A phenylalanine, set on a helical surface among alanines and flanked by aspartates, is the most distinctive residue of this site. It belongs to our target, a nucleotidyltransferase substrate binding protein-like protein from Rhodospirillaceae, and the binder is a nanobody. All structures and outcomes here are computed, so every statement about binding is a prediction from a modeled interface, not a measurement.

The target sequence: MDRVKERLQLADKAQATLFAALDNDALPPVERRDVCILRFVYSFEATWKDAQAVLRKRHGGVANTPRAAIRSCVTAGILDEPTGEAALHMVDDRNLASHTYNERLAQDLERNLPAHADAPRAWLDGLTAA

The starting nanobody, numbered sequentially rather than by an antibody scheme: QVKLQESGGGLVQPGESLTLSCAVSVRISSFRRAGWYRQAPGKQREMVASIYSPYYPKYLDSVKGRFTVSRDNTKNTVKLQMNSLKPEDTAIYYCNALRYGNYKGYDYWGQGTQVTVSS

The two are predicted to dock like this:
Amino acid sequence: MDRVKERLQLADKAQATLFAALDNDALPPVERRDVCILRFVYSFEATWKDAQAVLRKRHGGVANTPRAAIRSCVTAGILDEPTGEAALHMVDDRNLASHTYNERLAQDLERNLPAHADAPRAWLDGLTAA
Amino acid sequence: QVKLQESGGGLVQPGESLTLSCAVSVRISSFRRAGWYRQAPGKQREMVASIYSPYYPKYLDSVKGRFTVSRDNTKNTVKLQMNSLKPEDTAIYYCNALRYGNYKGYDYWGQGTQVTVSS
Repeated sequence: MDRVKERLQLADKAQATLFAALDNDALPPVERRDVCILRFVYSFEATWKDAQAVLRKRHGGVANTPRAAIRSCVTAGILDEPTGEAALHMVDDRNLASHTYNERLAQDLERNLPAHADAPRAWLDGLTAA
Repeated sequence: QVKLQESGGGLVQPGESLTLSCAVSVRISSFRRAGWYRQAPGKQREMVASIYSPYYPKYLDSVKGRFTVSRDNTKNTVKLQMNSLKPEDTAIYYCNALRYGNYKGYDYWGQGTQVTVSS
């Protein structure tokens, strides 16, 4: 089995867990927020690491940071420019996640999470077709 | 306009199987979540199965191992395979879906299909 294909399926599952967490009304609000933030970080890491692998294996590129991976995916036609811009904004919120001990920052991040869910889907679709 | 249409309900004996199908009027890939709810007389509507990804279905505990939810992107349908049916599975079953980009929008619902398992 193609190792890149297996990794893309795991990233797909990771993104699905974020969507499931966003829908989970059974958790108390702070716990739900913390789970959603965790699932965002996990799904973003899986997706950009898979982008890195696709770029190396199928396009000959090296991308050592999430921003580099996103920009290279736009250049390679894996992402269109509007989706690439959305993905670059996710990097900012991914970096913010390490500061969620600050209640205001955690609330801001949580508010943005639904908007961040769509770009990783489009990214994975592009990576799968590459 | 998005429309969901269920089919495949009916009357069966305990232990038998049914397959419910939900035809969707737009590309099924535009939904981040699709699935099935049910409502028995006098009870609240409950989630039976949801599919966020082929690799991440979720099920009501009482149907795990008996029911399987799936998506068929070619036929634009969501299916629920129901095996080993029990009288407690008797309910109206509703197709339900939520689109990408719909952060605070409404779920879409079908009109329902009756499943009756004789006691």

That phenylalanine is the target's F19. The nanobody's R32, Y52 and Y100 lie against it, while R32 and R33 form salt bridges with the target's D23. Each round makes replacements in the parent sequence, the best design so far.

What happens in round 1, with Y55N, Y56R, Y100F and Y103W? In CDR2, Y55 rests on the target's Q9 and D12, and Y56 on K13, A16, T17 and A20. In CDR3, Y100 meets F19 and R121, while Y103 covers P114 and A115 and hydrogen-bonds to D118.

Prediction: The variant is predicted to bind worse, and it has no reliable placement. Disturbing both loops may cost too much packing, though no single replacement can be blamed.

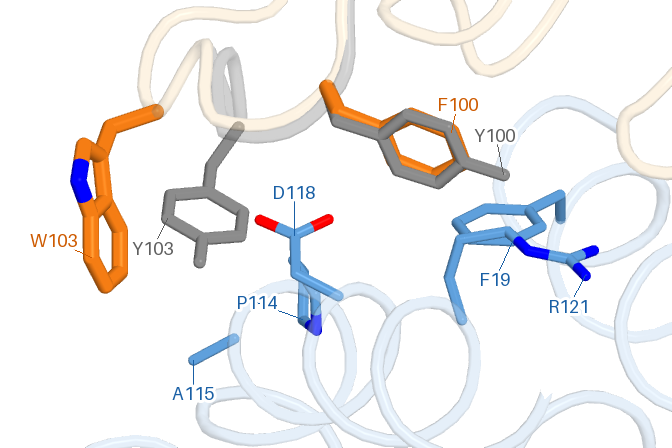
Y103W and Y100F overlaid on the parent pose near target F19, P114 and D118, with old side chains gray, new ones orange and target residues blue. Dashes in these pictures mark polar contacts in a single prediction; some don't hold up in repeat predictions, and the text doesn't count them.

How does round 2 fare, with R32T, S53T, Y55H and Y103I? It alters R32's link to D23 in CDR1, S53's hydrogen bond to the target's D12, and two of the tyrosines just described.

Prediction: These replacements are predicted to weaken binding. The docking is uncertain, but threonine cannot form arginine's salt bridge, nor isoleucine tyrosine's side-chain hydrogen bond, and either loss might contribute.

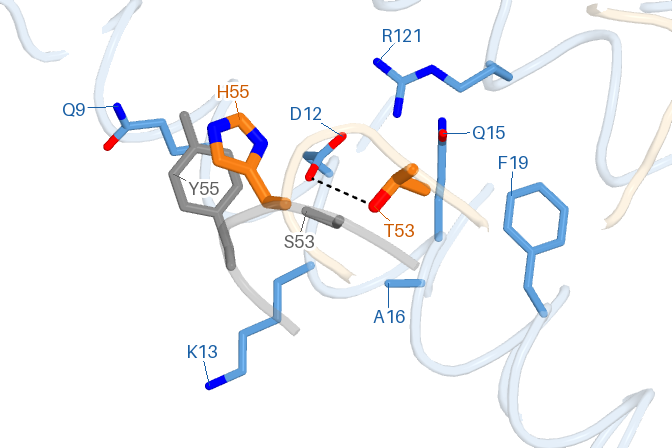
S53T and Y55H near target Q9, D12 and K13.

What about S53R and Y55H in round 3? Both old residues contact the target's D12, and Y55 also reaches Q9.

Prediction: The pair is predicted to bind worse, with no dependable pose. Arginine could complement D12 in charge, but it may be too bulky here, or histidine may cover less surface.

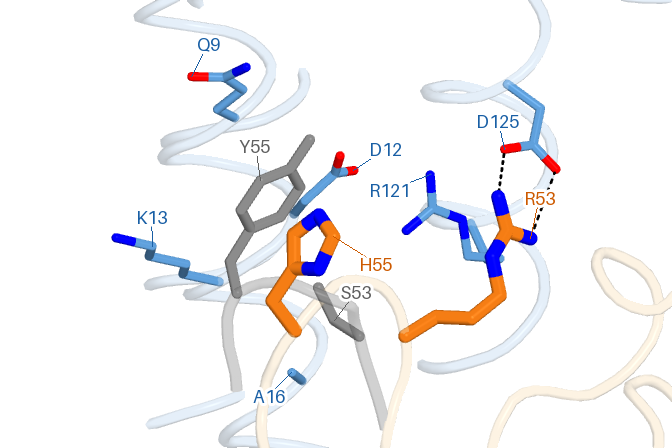
S53R and Y55H near target Q9, D12 and A16.

Where do Y52H, S53T, Y56R and Y100E take round 4? Y52 spans the target's A16, F19 and A20 and hydrogen-bonds to D23. S53 bonds to D12, Y56 lies along the same helix, and Y100 meets F19 and R121.

Prediction: Binding is predicted to weaken, and the model cannot settle on a complex. Polar and charged side chains probably make poor covers for a patch of alanines and phenylalanine.

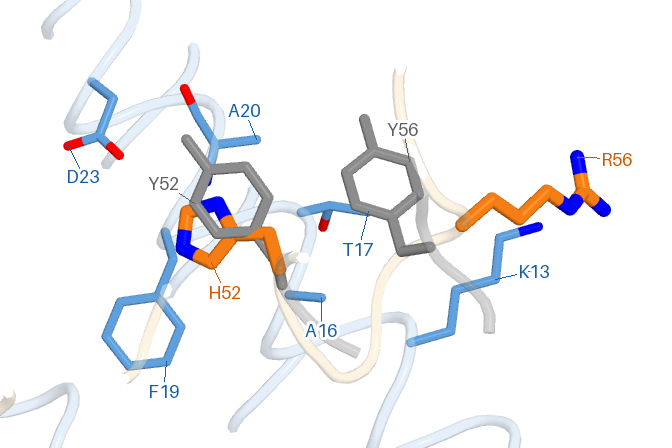
Y52H and Y56R overlaid on the parent pose near target A16, F19 and D23.

What follows from R32Y, Y52A, Y56W and L98P in round 5? R32 and Y52 both engage the target's F19 and D23, Y56 covers the neighboring alanines, and L98 in CDR3 only grazes D23.

Prediction: This design is predicted to bind worse. Its position is unresolved, but alanine may leave a gap at 52, and proline may distort the base of CDR3.

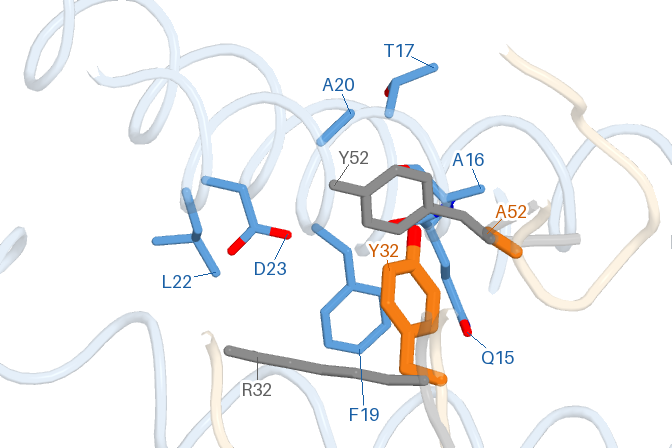
R32Y and Y52A overlaid on the parent pose near target F19 and D23.

What does K58Q do alone in round 6? This CDR2 lysine just brushes the target's A20.

Prediction: It is predicted to strengthen binding and joins the parent sequence. Glutamine makes the same light contact, so contacts do not explain the gain. A neutral side chain may suit this nonpolar edge.

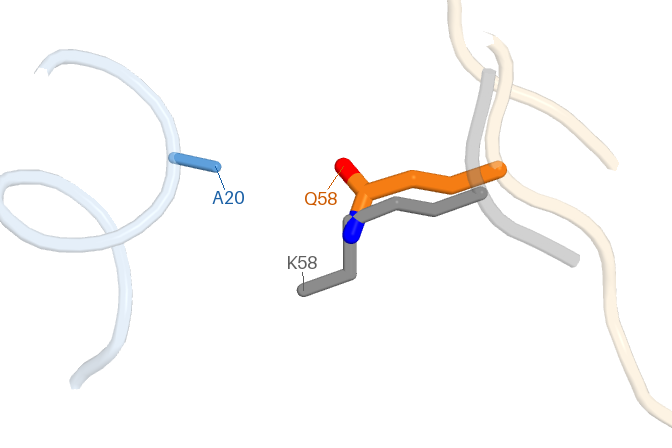
K58Q beside target A20.

How do Y52R and Y56P turn out in round 7? Together the old rings cover the target's helix from K13 to D23.

Prediction: The variant is predicted to bind far worse and finds no convincing pose. Even if arginine could pair with D23, losing both rings probably strips away central packing, and proline may bend CDR2.

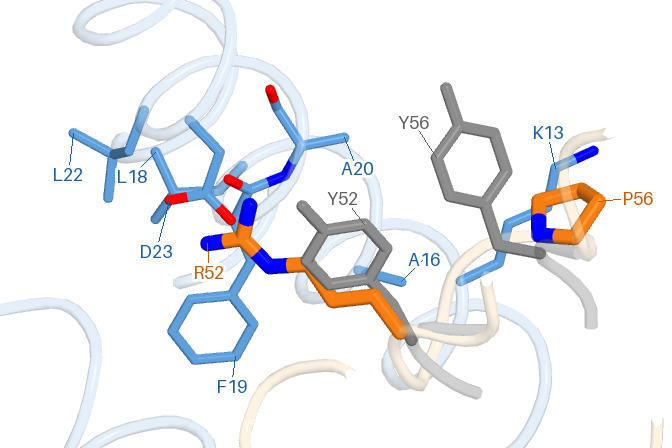
Y52R and Y56P overlaid on the parent pose near target A16, F19, A20 and D23.

And round 8, with Y56F, L98R, Y100I and N102K? Y56 holds its helical patch, L98 skims the target's D23, Y100 now meets F19, D118 and R121, and N102 has no lasting partner.

Prediction: The set is predicted to weaken binding, leaving the arrangement in doubt. With CDR3 changing so much at once, we cannot conclude that Y56 needs its hydroxyl.

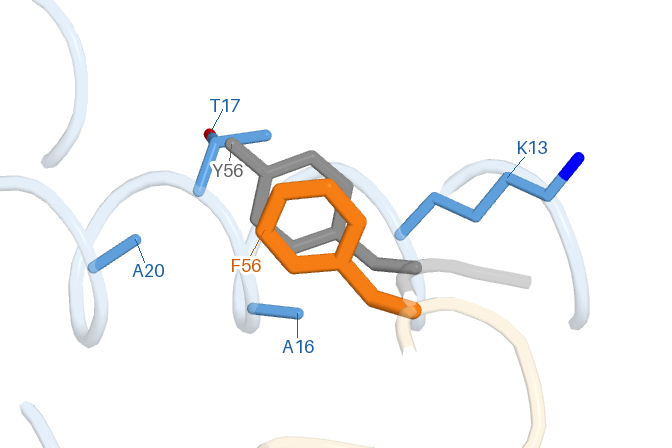
Y56F near target K13, A16, T17 and A20.

What comes of P54L and L98K in round 9? P54 in CDR2 has no regular contact, and L98 lies at the fringe of the target's D23.

Prediction: The design is predicted to bind better, and both replacements stay. Neither new residue holds a steady contact, and Y56 loses touch with K13, so the cause is unclear. A freer CDR2 or a positive charge near D23 might help.

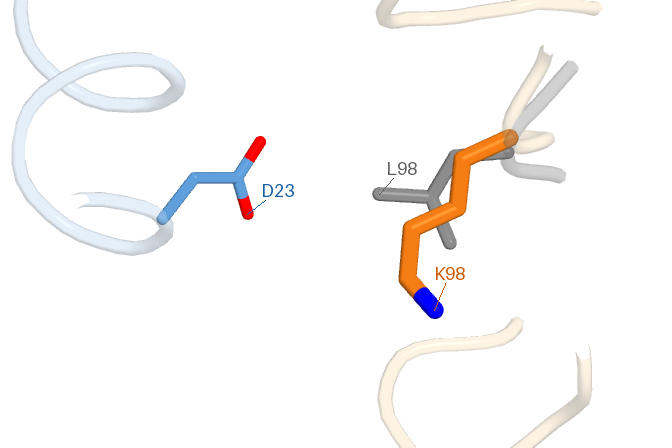
L98K near target D23.

Does N102L matter in round 10? This CDR3 asparagine makes no consistent contact with the target.

Prediction: Binding is predicted to stay about the same, so the parent sequence keeps N102. Leucine only brushes the target's D118, probably burying little surface.

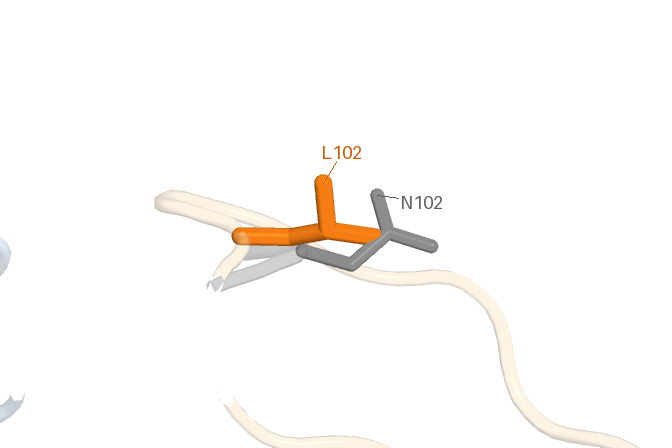
N102L, with no target residue close enough to draw.

What do S53G, G101Y, K104G and D107E bring in round 11? S53 hydrogen-bonds to the target's D12, and G101 bonds to D118 through its backbone. K104 and D107 in CDR3 have no stable partners.

Prediction: Together they are predicted to strengthen binding, and all are kept. Y101 retains the backbone bond and nestles against F19, P114, A117 and D118, although Y103 leaves P114. G53 merely skims D12 and A16, but L54's backbone now bonds to D12, Y55 bonds to Q9, and Y56 regains K13. G104 and E107 stay clear. A ring filling space between helices is a plausible benefit, though its share is not isolated.

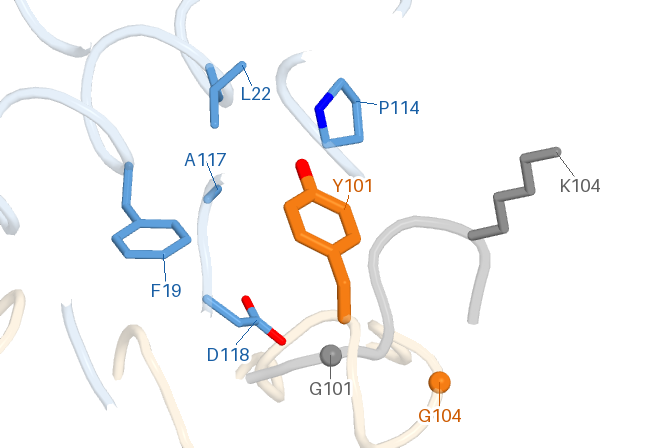
G101Y and K104G, with target F19, P114, A117 and D118.

What is the effect of S30I in round 12? This CDR1 serine has no persistent contact with the target.

Prediction: It is predicted to bind worse. Isoleucine finds no partner either, while Y101 loses its packing against the target's D118, suggesting an indirect effect on CDR3.

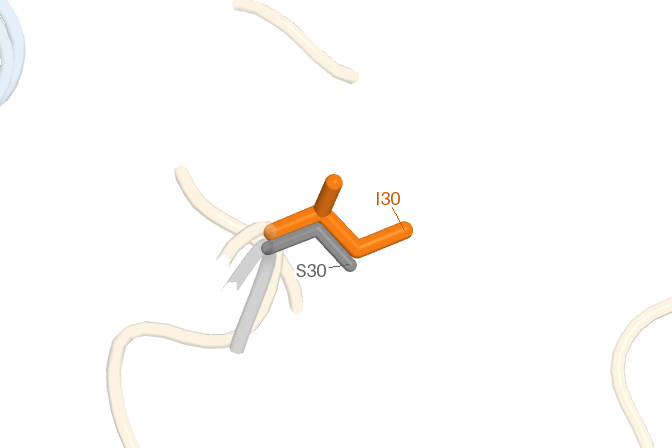
S30I, with no target residue within drawing range.

How does round 13 go, with N102L and G105D? N102 now sits against the target's D118 and bonds to it through the backbone. G105 in CDR3 makes no steady contact.

Prediction: The variant is predicted to bind far worse, with no trustworthy docking. Aspartate may restrict a turn that needs glycine, or bring unwelcome charge toward an acidic site, but its effect is not tested separately.

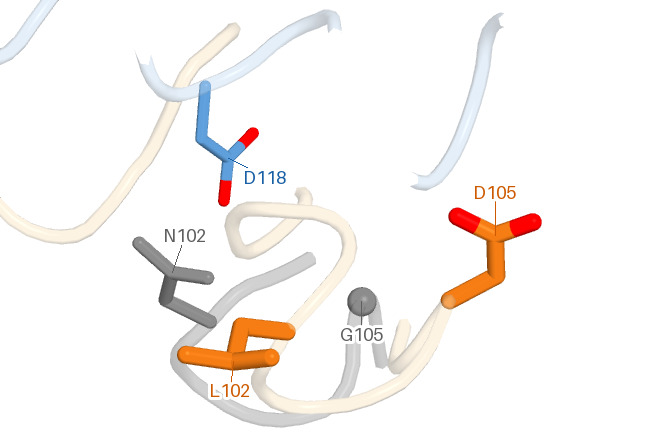
N102L and G105D overlaid on the parent pose near target D118.

What results from R32N, Y55N, Y101F and N102L in round 14? R32 engages the target's F19 and D23, Y55 meets Q9 and D12, Y101 lies between F19 and P114, and both Y101 and N102 bond to D118.

Prediction: They are predicted to weaken binding. The nanobody shifts: N32 keeps F19 without the salt bridge, N55 loses contact, F101 only grazes P114 and A115, and L102 rests on A115. Y100 trades D118 and R121 for a hydrogen bond to D23, R99 pairs with D118, and L54 leans on D12. These gains apparently fail to repay the losses.

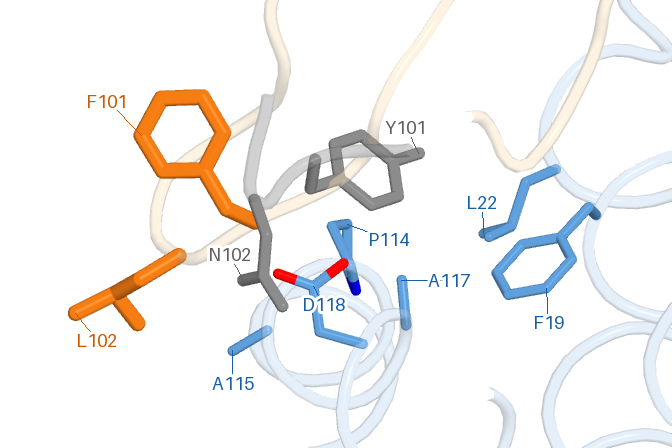
Y101F and N102L near target F19, P114, A115 and D118.

What if S30I and N102L come together, in round 15? S30 still has no regular partner, and N102 still holds the target's D118.

Prediction: The combination is predicted to bind far better and becomes the parent sequence. The pose shifts, with L102 settling on N112 and A115 and I30 brushing D118. R32 gives up D23 for hydrogen bonds to Q15 and the backbone of A117, while Y100 leaves D118 and R121. Since S30I alone is unfavorable in the same parent, its effect depends on position 102. The pair may favor a new seating that gives leucine a surface to cover.

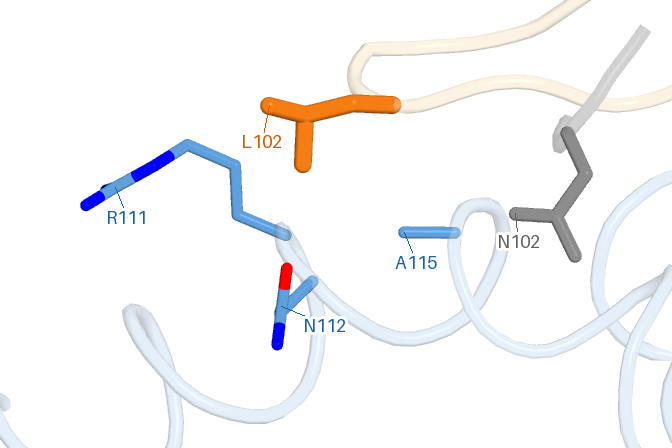
N102L near target R111, N112 and A115.

What do Y55I, Y101G, G105D and E107D do in round 16? Y55 rests on the target's Q9 and D12, Y101 now only skims P114 and A115, and G105 and E107 have no lasting contacts.

Prediction: This variant is predicted to bind far worse, and its pose is undetermined. Both designs containing G105D fare very poorly, which casts suspicion on it, though the lost rings could also be responsible.

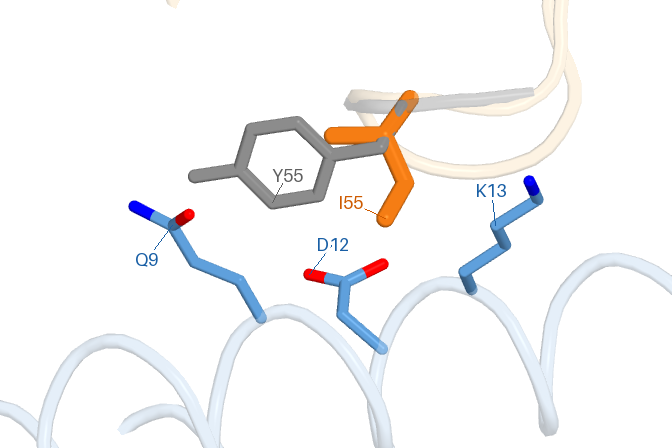
Y55I overlaid on the parent pose near target Q9, D12 and K13.

The best design is that of round 15, predicted with a confident interface to bind far better than the start. It carries S30I, S53G, P54L, K58Q, L98K, G101Y, N102L, K104G and D107E.

Its sequence: QVKLQESGGGLVQPGESLTLSCAVSVRISIFRRAGWYRQAPGKQREMVASIYGLYYPQYLDSVKGRFTVSRDNTKNTVKLQMNSLKPEDTAIYYCNAKRYYLYGGYEYWGQGTQVTVSS

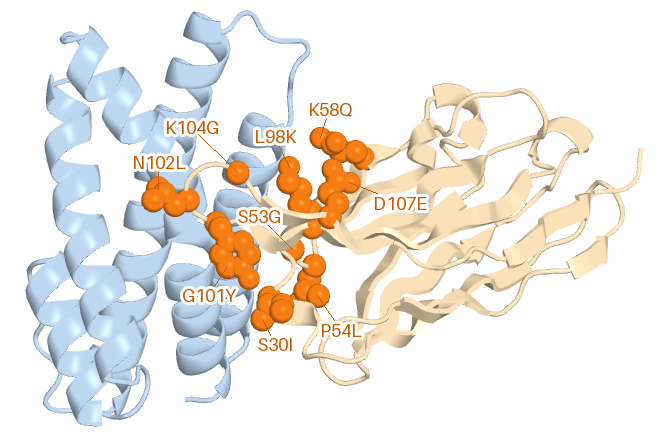
The final complex, with the target pale blue, the nanobody pale orange and side chains that differ from the start as orange spheres.

So what does this target want? The predictions favor aromatic cover along the helix bearing F19: the nanobody's Y55 on Q9 and D12, Y56 across K13, A16, T17 and A20, and Y52 and Y100 against F19, both hydrogen-bonding to D23. They favor positive partners for the target's aspartates, with R33 and K98 at D23 and R99 at D118. The nanobody's R32 supplies length and hydrogen-bond donors, reaching Q15, F19 and A117 despite the like charge of R121 nearby.

Along the target's R111 to A115, they favor nonpolar packing from L102 and Y103, with L102 accompanied by I30. Neutral glutamine is preferred to lysine at the binder's position 58. They argue against stripping the CDR2 tyrosines, putting charge over the alanine patch, or replacing G105 with aspartate, although these warnings all come from replacements made in groups.